# Tuning a nanobody against a Lactobacillales imine deaminase

The target is a reactive intermediate/imine deaminase (Tigr00004) from Lactobacillales.

Target sequence: MQNTIKAVGPYSAYRKSGNLIFISGQLPIDPNTNAIVSGNIEEQTEQSLKNLKELLEEQNLDMSAIVKTTVFLADIKDFNTVNEIYSGFFESPYPSRSAFQVAALPKGALIEIEAIAQGE

Starting nanobody, numbered sequentially rather than by an antibody scheme: ELQLVESGGGLVQAGGSLTVSCAASGFTIRLYIMGWSRQAPGKERELVAAIQYLGKTYYADTVKGRFTISRDNAKNTLYLQMNSLKPEDTAMYYCAKLLSIDEDNPIYWGQGTQVTVSG

The two are predicted to dock like this:
């Protein structure tokens, strides 16, 4: 059993269909502790994006393969901070994106990020 | 409160070298795109160099091969090493928190440090 990012429950961490890879929302879970990182929105945003990056690397891809992201926020007031950190993980051409506030996130997370990537 | 404090500017002869630095407080520079822009009197501000989370860098063509951006995450400090300086490099140099790596798109910048290249 690898200590990589894994789905917990009745869903896959990702599914491939054609040349697209549909990636489940990434909670800011530290893969070493299996818990939401203790910290503010900056630390949670970093962790969610790192989890996404590591999943892509397992597929021999990097963040440039992502064509769509959806950013779920516990509080829309965090959008600017999230956006500023997010921008450091991508470069032009950027993925298309939806970002919005939700009523709640699993495990009390402040952020969750899902993605669709294009494989080879 | 966010602060960016540049230092290390000064007068240097053409062909010389100079390092400017930027101490940041109120945020962790490692997590963001950081860069150096410069503005000479009467000219538009231009992005000179930038560095992003994973360490990828950008350099303007006019400084490529002569300037090196780096950061010390433990000190929360950004650096620009400037070698083979030319009079055309004379400008106010601003440390900036940026929204993109290859555009002069600052979210915030400091007061600047003057670099003057003579001869």
């Amino acid at each position: 059993m690898q200590n990589t990012i894994k789905a917990v429950g009745p869903y896959s961490a990702y599914r491939k269909s054609g040349n697209l890879i549909f990636i489940s929302g990434q909670l800011p879970i530290d893969p070493n502790t299996n818990a939401i990182v203790s910290g503010n929105i900056e630390e949670q945003t970093e962790q969610s994006l790192k989890n996404l990056k590591e999943l892509l690397e397992e597929q021999n891809l990097d963040m440039s393969a992502i064509v769509k992201t959806t950013v779920f926020l516990a509080d829309i007031k965090d959008f600017n901070t999230v956006n500023e950190i997010y921008s450091g993980f991508f470069e032009s051409p950027y993925p298309s994106r939806s970002a919005f506030q939700v009523a709640a996130l699993p495990k009390g997370a402040l952020i969750e990020i899902e993605a669709i990537a294009q494989g080879e | 409160e966010l602060q960016l404090v540049e230092s290390g500017g000064g007068l240097v002869q053409a062909g010389g070298s100079l390092t400017v630095s930027c101490a940041a407080s109120g945020f962790t520079i490692r997590l963001y795109i950081m860069g150096w822009s410069r503005q000479a009197p009467g000219k538009e501000r231009e992005l000179v160099a930038a560095i992003q989370y994973l360490g990828k860098t950008y350099y303007a063509d006019t400084v490529k091969g002569r300037f090196t951006i780096s950061r010390d995450n433990a000190k929360n400090t950004l650096y620009l090493q400037m070698n083979s300086l030319k009079p055309e490099d004379t400008a106010m140099y601003y440390c900036a928190k940026l929204l993109s790596i290859d555009e002069d798109n600052p979210i915030y910048w400091g007061q600047g440090t003057q670099v003057t290249v003579s001869g």

Every structure and outcome here is a computed prediction, not a laboratory measurement.

## The loops facing the target's glutamates

The first variant pairs Y32M with K56Y, and the predicted result is a large setback. The binder's Tyr32, in CDR1, hydrogen-bonds to target Glu42 and rests against Glu42, Glu84 and Ile85, while its Lys56, in CDR2, forms a salt bridge with target Glu91. With both replaced, the nanobody cannot be placed reliably. Either loss could be responsible.

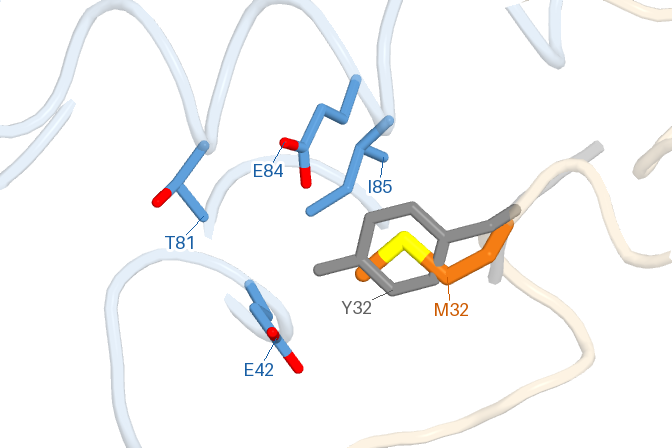
Y32M near target Glu42, Thr81, Glu84 and Ile85, with the old side chain gray, the new one orange and target residues blue. Dashes in these pictures mark polar contacts in a single prediction; the text goes by what most predictions agree on, which may be fewer bonds.

Checked in silico, K56S alone looks like a downgrade. Serine is short and uncharged, so it cannot keep the salt bridge to target Glu91, and the binding position again becomes uncertain. The charge pair probably helps anchor the starting design.

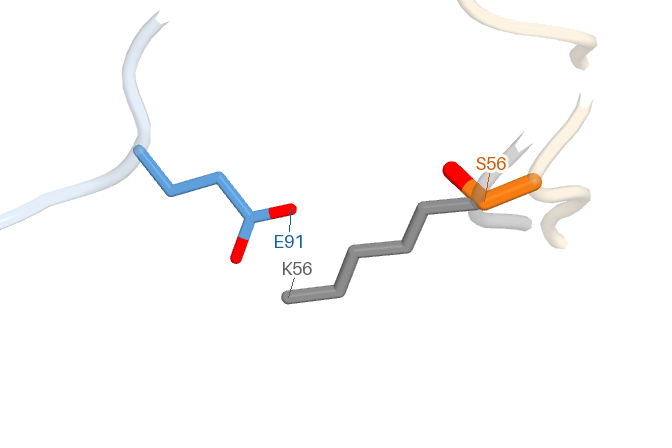
K56S beside target Glu91.

Set against the starting design, the variant with T28S and I107T is predicted to bind better. In CDR3, Ile107 simply leans on target Glu84, whereas Thr107 keeps that contact and adds a hydrogen bond. In CDR1, Ser28 grazes target Glu42, where Thr28 had no steady partner. A hydroxyl suits a carboxylate better than a hydrocarbon does, which plausibly explains the gain, though neither mutation is tested separately. Both carry forward in the new incumbent, the best design so far.

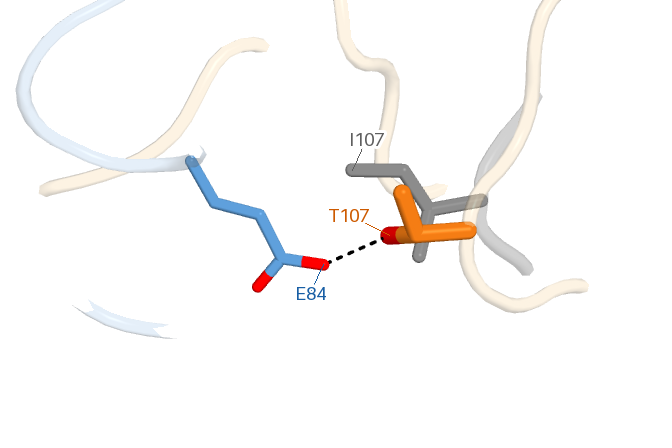
I107T beside target Glu84.

For K56S with I101M, the prediction is a neutral change. The binder's Ser56 trades the salt bridge with target Glu91 for a hydrogen bond, and Met101 brushes target Tyr94, where Ile101 made no lasting contact. Methionine may offset the cost of losing lysine, although the background has also changed since K56S was tried alone. Neither mutation is kept.

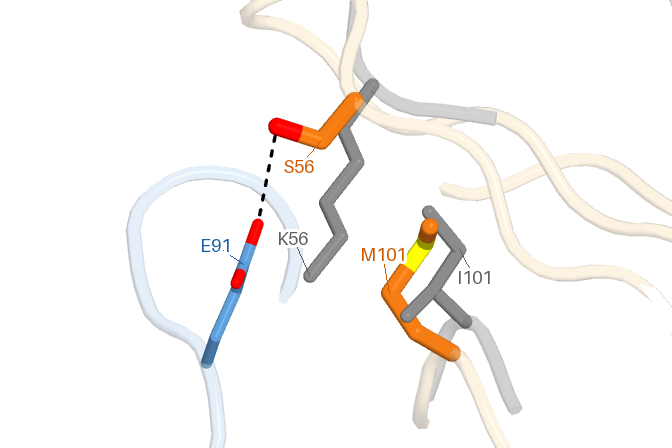
K56S and I101M, with target Glu91.

## CDR1 and CDR2 against the helices

In the model, I33L looks like a major downgrade. The binder's Ile33 lies against target Ser87 and Gly88, and with leucine there, no dependable binding position emerges. Glycine leaves the helix backbone exposed, and isoleucine, which branches closer to its own backbone than leucine does, may fit that shallow surface more closely.

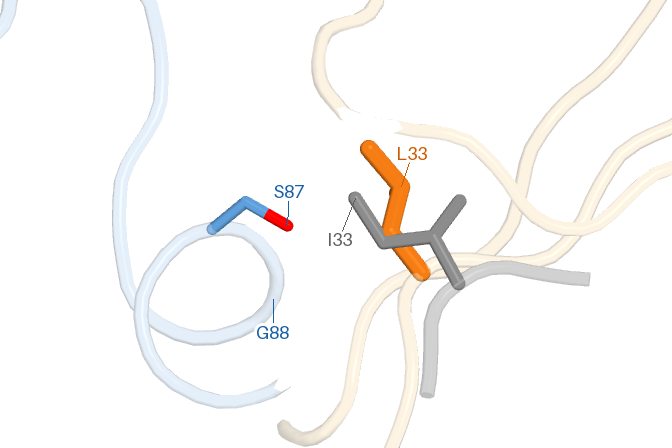
I33L beside target Ser87 and Gly88.

Compared with the incumbent, the variant carrying Y32L and L54I has far inferior predicted binding. Leucine cannot make Tyr32's hydrogen bond to target Glu42, and isoleucine reshapes the side chain that rested on target Lys53 and Phe89. The resulting complex is too uncertain to show new contacts, and the blame cannot be divided.

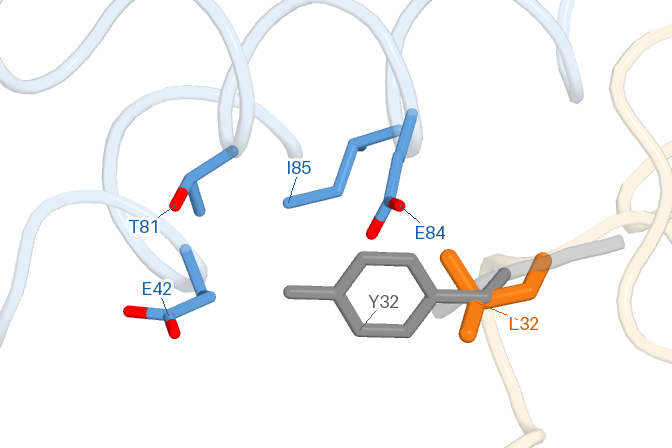
Y32L among target Glu42, Thr81, Glu84 and Ile85.

The computed verdict on Y32M alone is a large setback. Methionine is hydrophobic and flexible, but it offers neither a hydroxyl for target Glu42 nor a flat ring to lay against Glu84 and Ile85. The nanobody loses its well-defined placement even with Lys56 intact, which suggests that Tyr32 is an anchor in itself.

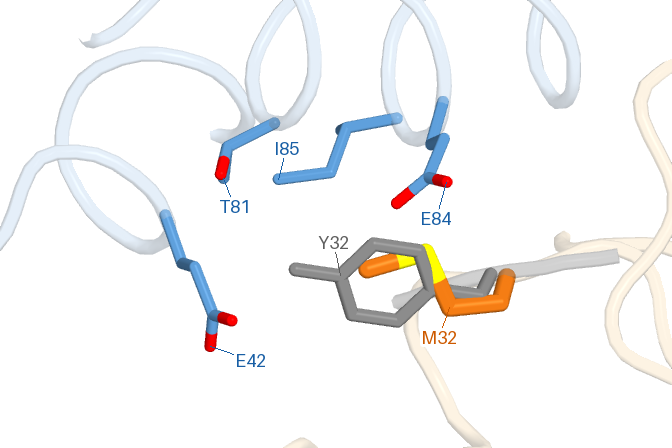
Y32M among target Glu42, Thr81, Glu84 and Ile85.

Tested computationally, L54F looks like an upgrade. The binder's Phe54 touches the same target residues as leucine did, Lys53 and Phe89. The likely benefit is a better fit, since a broad ring can lie along lysine's hydrocarbon stem and nestle against another aromatic ring. L54F joins the incumbent.

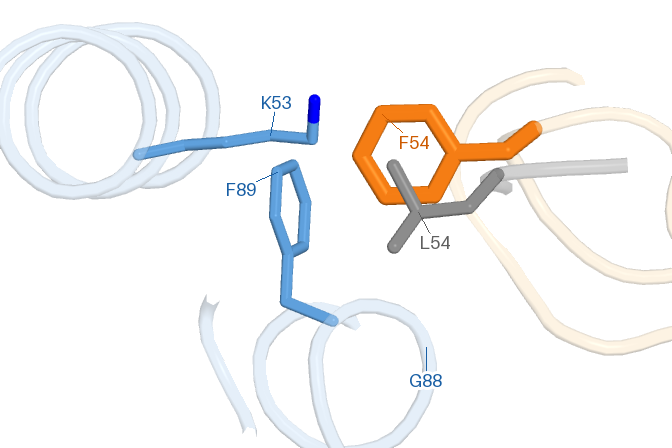
L54F near target Lys53, Gly88 and Phe89.

Against this new incumbent, R30E is predicted to bind far worse. The binder's Arg30 forms a salt bridge with target Glu46, and the variant finds no convincing way to dock. Reversing the charge probably turns attraction into repulsion on an already acidic surface.

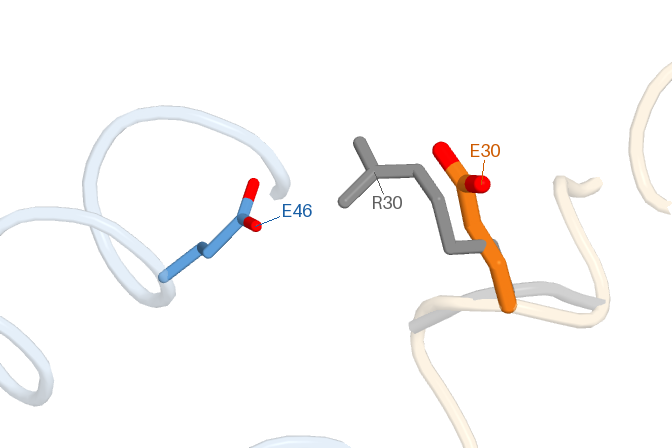
R30E overlaid on the earlier design's pose, beside target Glu46.

## Around Ser87 and Glu42

L99Q amounts to a predicted setback. The binder's Leu99, in CDR3, contacts target Glu84 and makes a backbone hydrogen bond to target Ser87. Glutamine preserves that bond but loses the Glu84 contact, suggesting that leucine's nonpolar bulk is useful even beside a charged residue.

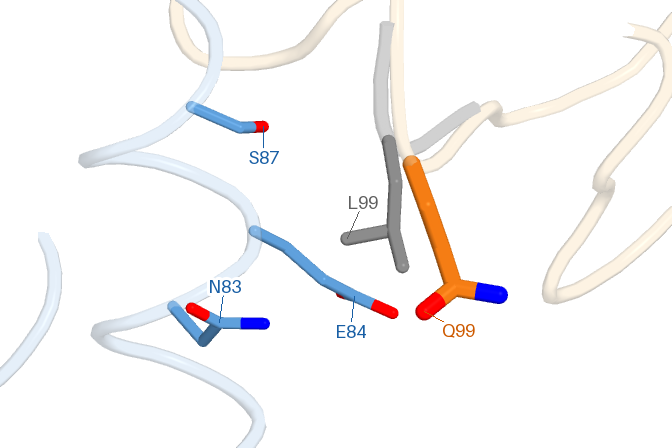
L99Q near target Asn83, Glu84 and Ser87.

Modelled together, S28I and I33L look like a downgrade. Binder position 28 only skims target Glu42, before and after. Leu33 makes glancing contact with target Glu84, Ser87 and Gly88, where Ile33 sat firmly on the latter two. Given the earlier I33L result, that looser fit is the likelier cause.

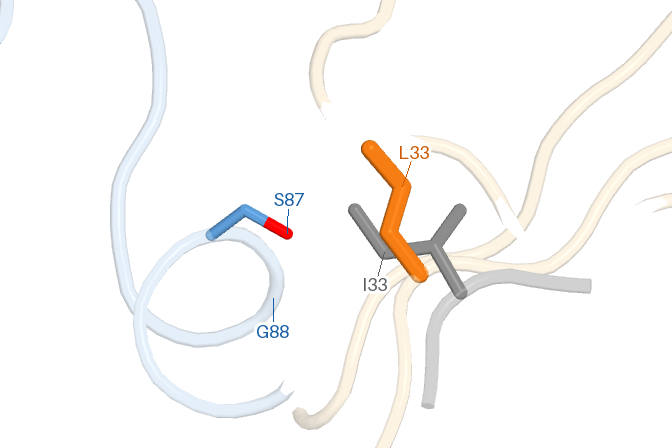
I33L with target Ser87 and Gly88.

Set beside the incumbent, L31Y has inferior predicted binding. The binder's Leu31 lies against target Glu42, Glu46 and Ile85, and tyrosine keeps the same neighbours. The contacts do not explain the loss, though the larger ring may be harder to accommodate.

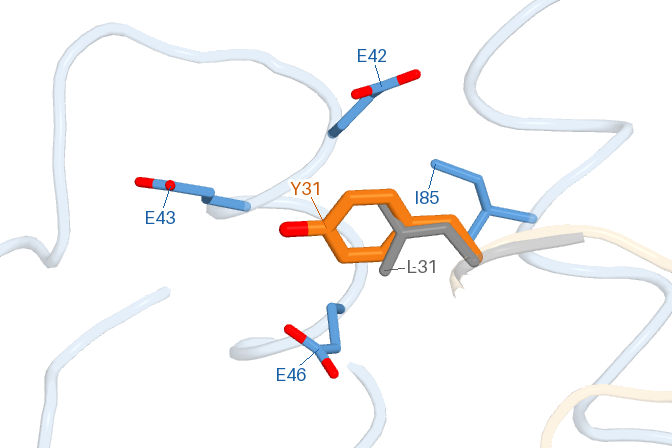
L31Y among target Glu42, Glu43, Glu46 and Ile85.

For I29F with I33L, the computed outcome is a setback. Binder position 29 has no steady target contact with either side chain, and Leu33 again only grazes target Ser87 and Gly88. The binder's Ser28 gains a hydrogen bond to target Glu42, apparently too little to compensate. Leucine is the main suspect, but Phe29 could contribute.

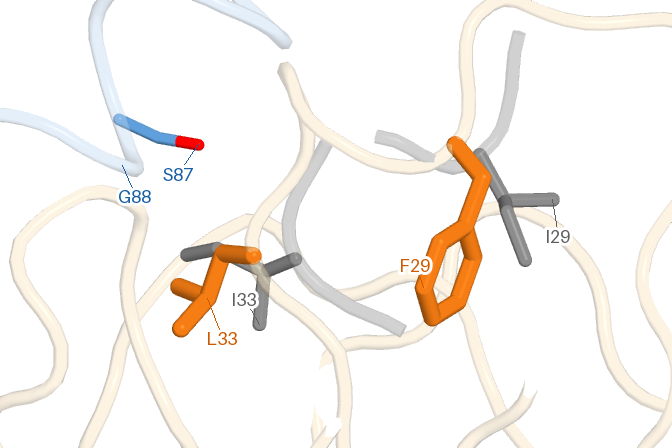
I33L and I29F, with target Ser87 and Gly88.

Checked in silico on its own, S28I looks like a wash. Isoleucine makes fuller contact with target Glu42 than serine does, to no evident benefit, so Ser28 stays. This supports I33L as the cause of the loss when the two were paired.

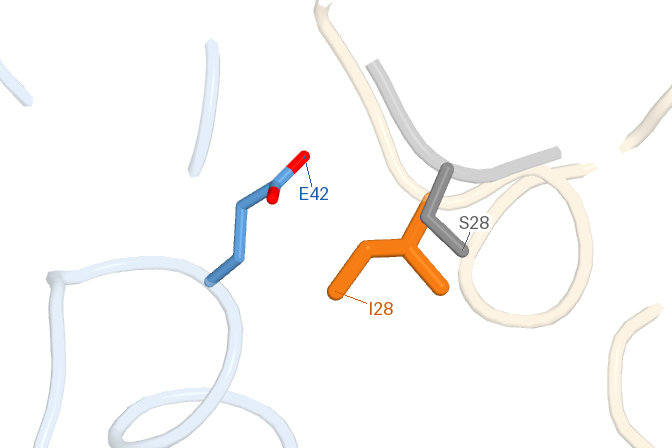
S28I beside target Glu42.

## The rim and centre of the interface

Weighed against the incumbent, I101M alone has superior predicted binding. Neither isoleucine nor methionine at this CDR3 position touches the target consistently in this comparison, so the contacts offer no explanation. An effect on the loop's shape is possible. I101M is carried forward.

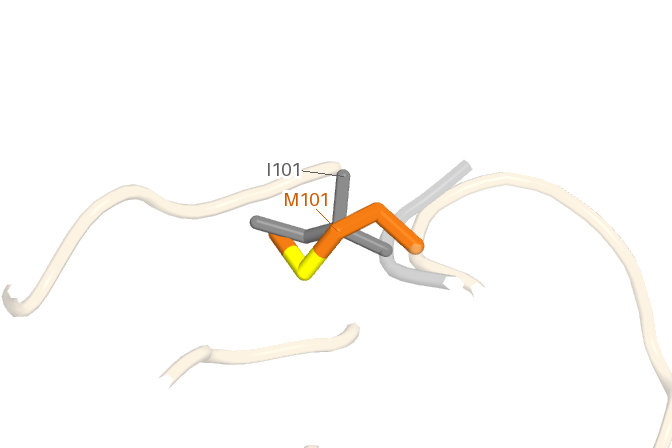
I101M, with no target residue near enough to draw.

Combining I33L with L98I gives a predicted setback. Binder position 98 just brushes target Ser87 either way, while Leu33 exchanges a snug fit on target Ser87 and Gly88 for light contact with them and Glu84. The binder's Gln52 settles against target Gly88 without rescuing the variant. The pattern again points to position 33, though L98I is never tested alone.

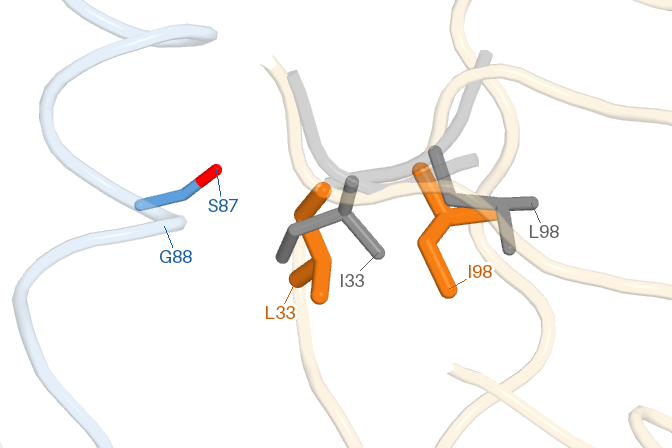
I33L and L98I near target Ser87 and Gly88.

In the model, Q52N looks like a wash. The binder's Gln52 lightly touches target Gly88 and Glu91, and the shorter asparagine reaches only Gly88. That faint Glu91 contact seems to matter little, and the incumbent keeps glutamine.

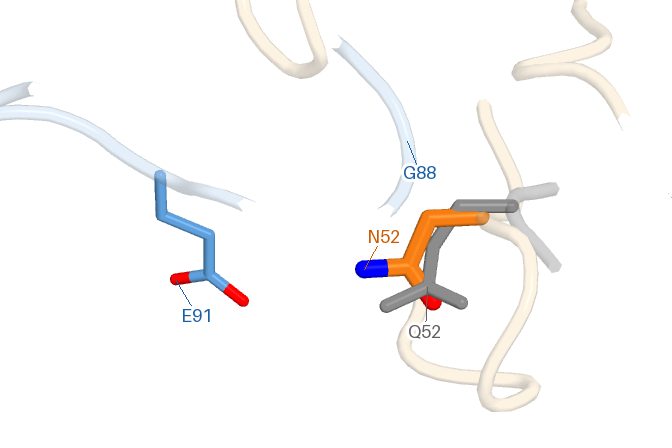
Q52N near target Gly88 and Glu91.

Next to the incumbent, Y32K is predicted to bind far worse. Lysine might seem a natural partner for target Glu42 and Glu84, yet the variant has no reliable placement. As with methionine and leucine, the ring and hydroxyl are gone, and a complementary charge apparently cannot replace them.

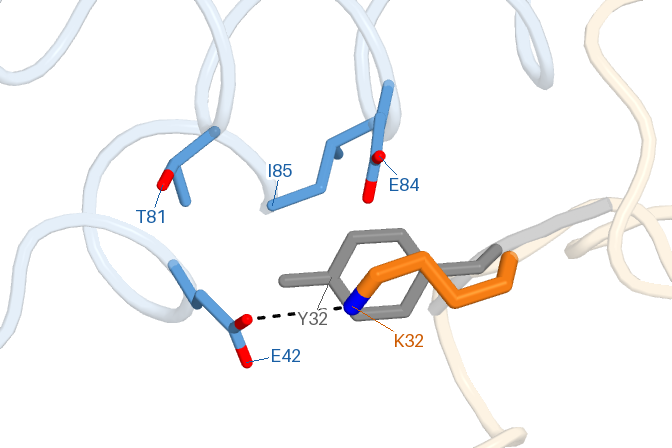
Y32K among target Glu42, Thr81, Glu84 and Ile85.

The prediction for I33N is a setback. Asparagine hydrogen-bonds to target Ser87, and the binder's Leu99 regains its backbone bond to that residue, but isoleucine's close fit over Ser87 and Gly88 is lost. Shape and nonpolar contact appear to be worth more here than added hydrogen bonds.

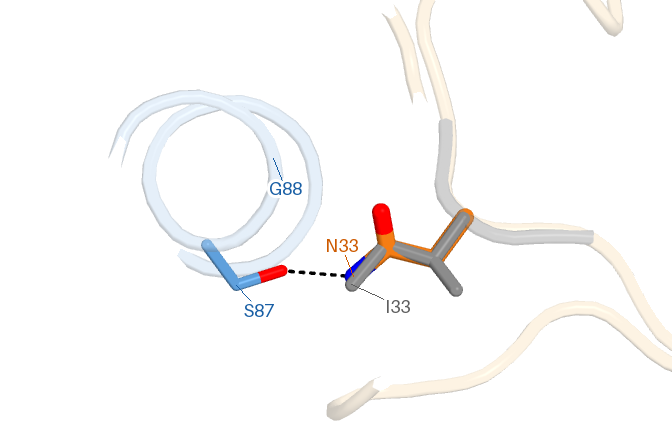
I33N beside target Ser87 and Gly88.

## The interface as a whole

The best design overall carries T28S, L54F, I101M and I107T. It is predicted to bind far better than the starting nanobody, with moderate confidence in the modelled interface.

Final sequence: ELQLVESGGGLVQAGGSLTVSCAASGFSIRLYIMGWSRQAPGKERELVAAIQYFGKTYYADTVKGRFTISRDNAKNTLYLQMNSLKPEDTAMYYCAKLLSMDEDNPTYWGQGTQVTVSG

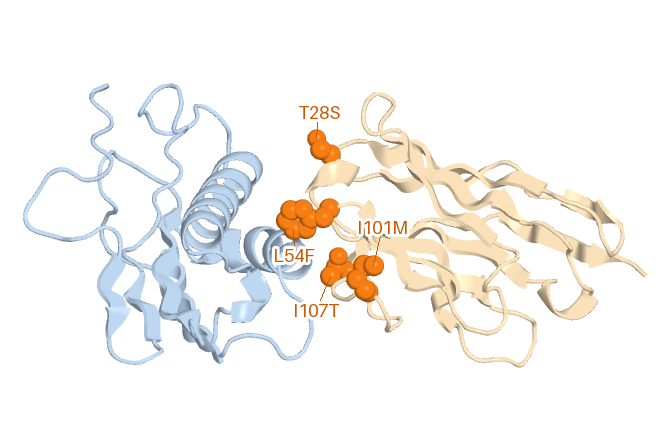
The final complex, with the target pale blue, the binder pale orange and side chains that differ from the start shown as orange spheres.

The predictions favor a binder that meets this target's glutamates with positive charges and hydroxyls. The binder's Arg30, Lys56 and Lys97 form salt bridges with target Glu46, Glu91 and Glu84, respectively, while its Tyr32, Tyr53 and Thr107 hydrogen-bond to target Glu42, Glu46 and Glu84. Tyr53 and Lys97 are never varied, so their importance is inferred from contacts alone, and Thr107 shares its credit with Ser28.

The predictions also favor particular nonpolar shapes on the binder: leucine at 31 against target Glu42 and Glu46, isoleucine at 33 over Ser87 and Gly88, phenylalanine at 54 beside Lys53 and Phe89, and leucine at 99 against Glu84. Methionine at 101 helps for reasons that remain unclear, and positions 28 and 52 tolerate the changes tried.

The models argue most strongly against replacing the binder's Tyr32, making position 30 acidic or altering Ile33, even to leucine. They also disfavor tyrosine at 31, glutamine at 99 and, less consistently, the loss of Lys56. On this surface, a new charge or hydrogen bond is not expected to make up for losing a side chain that already fits.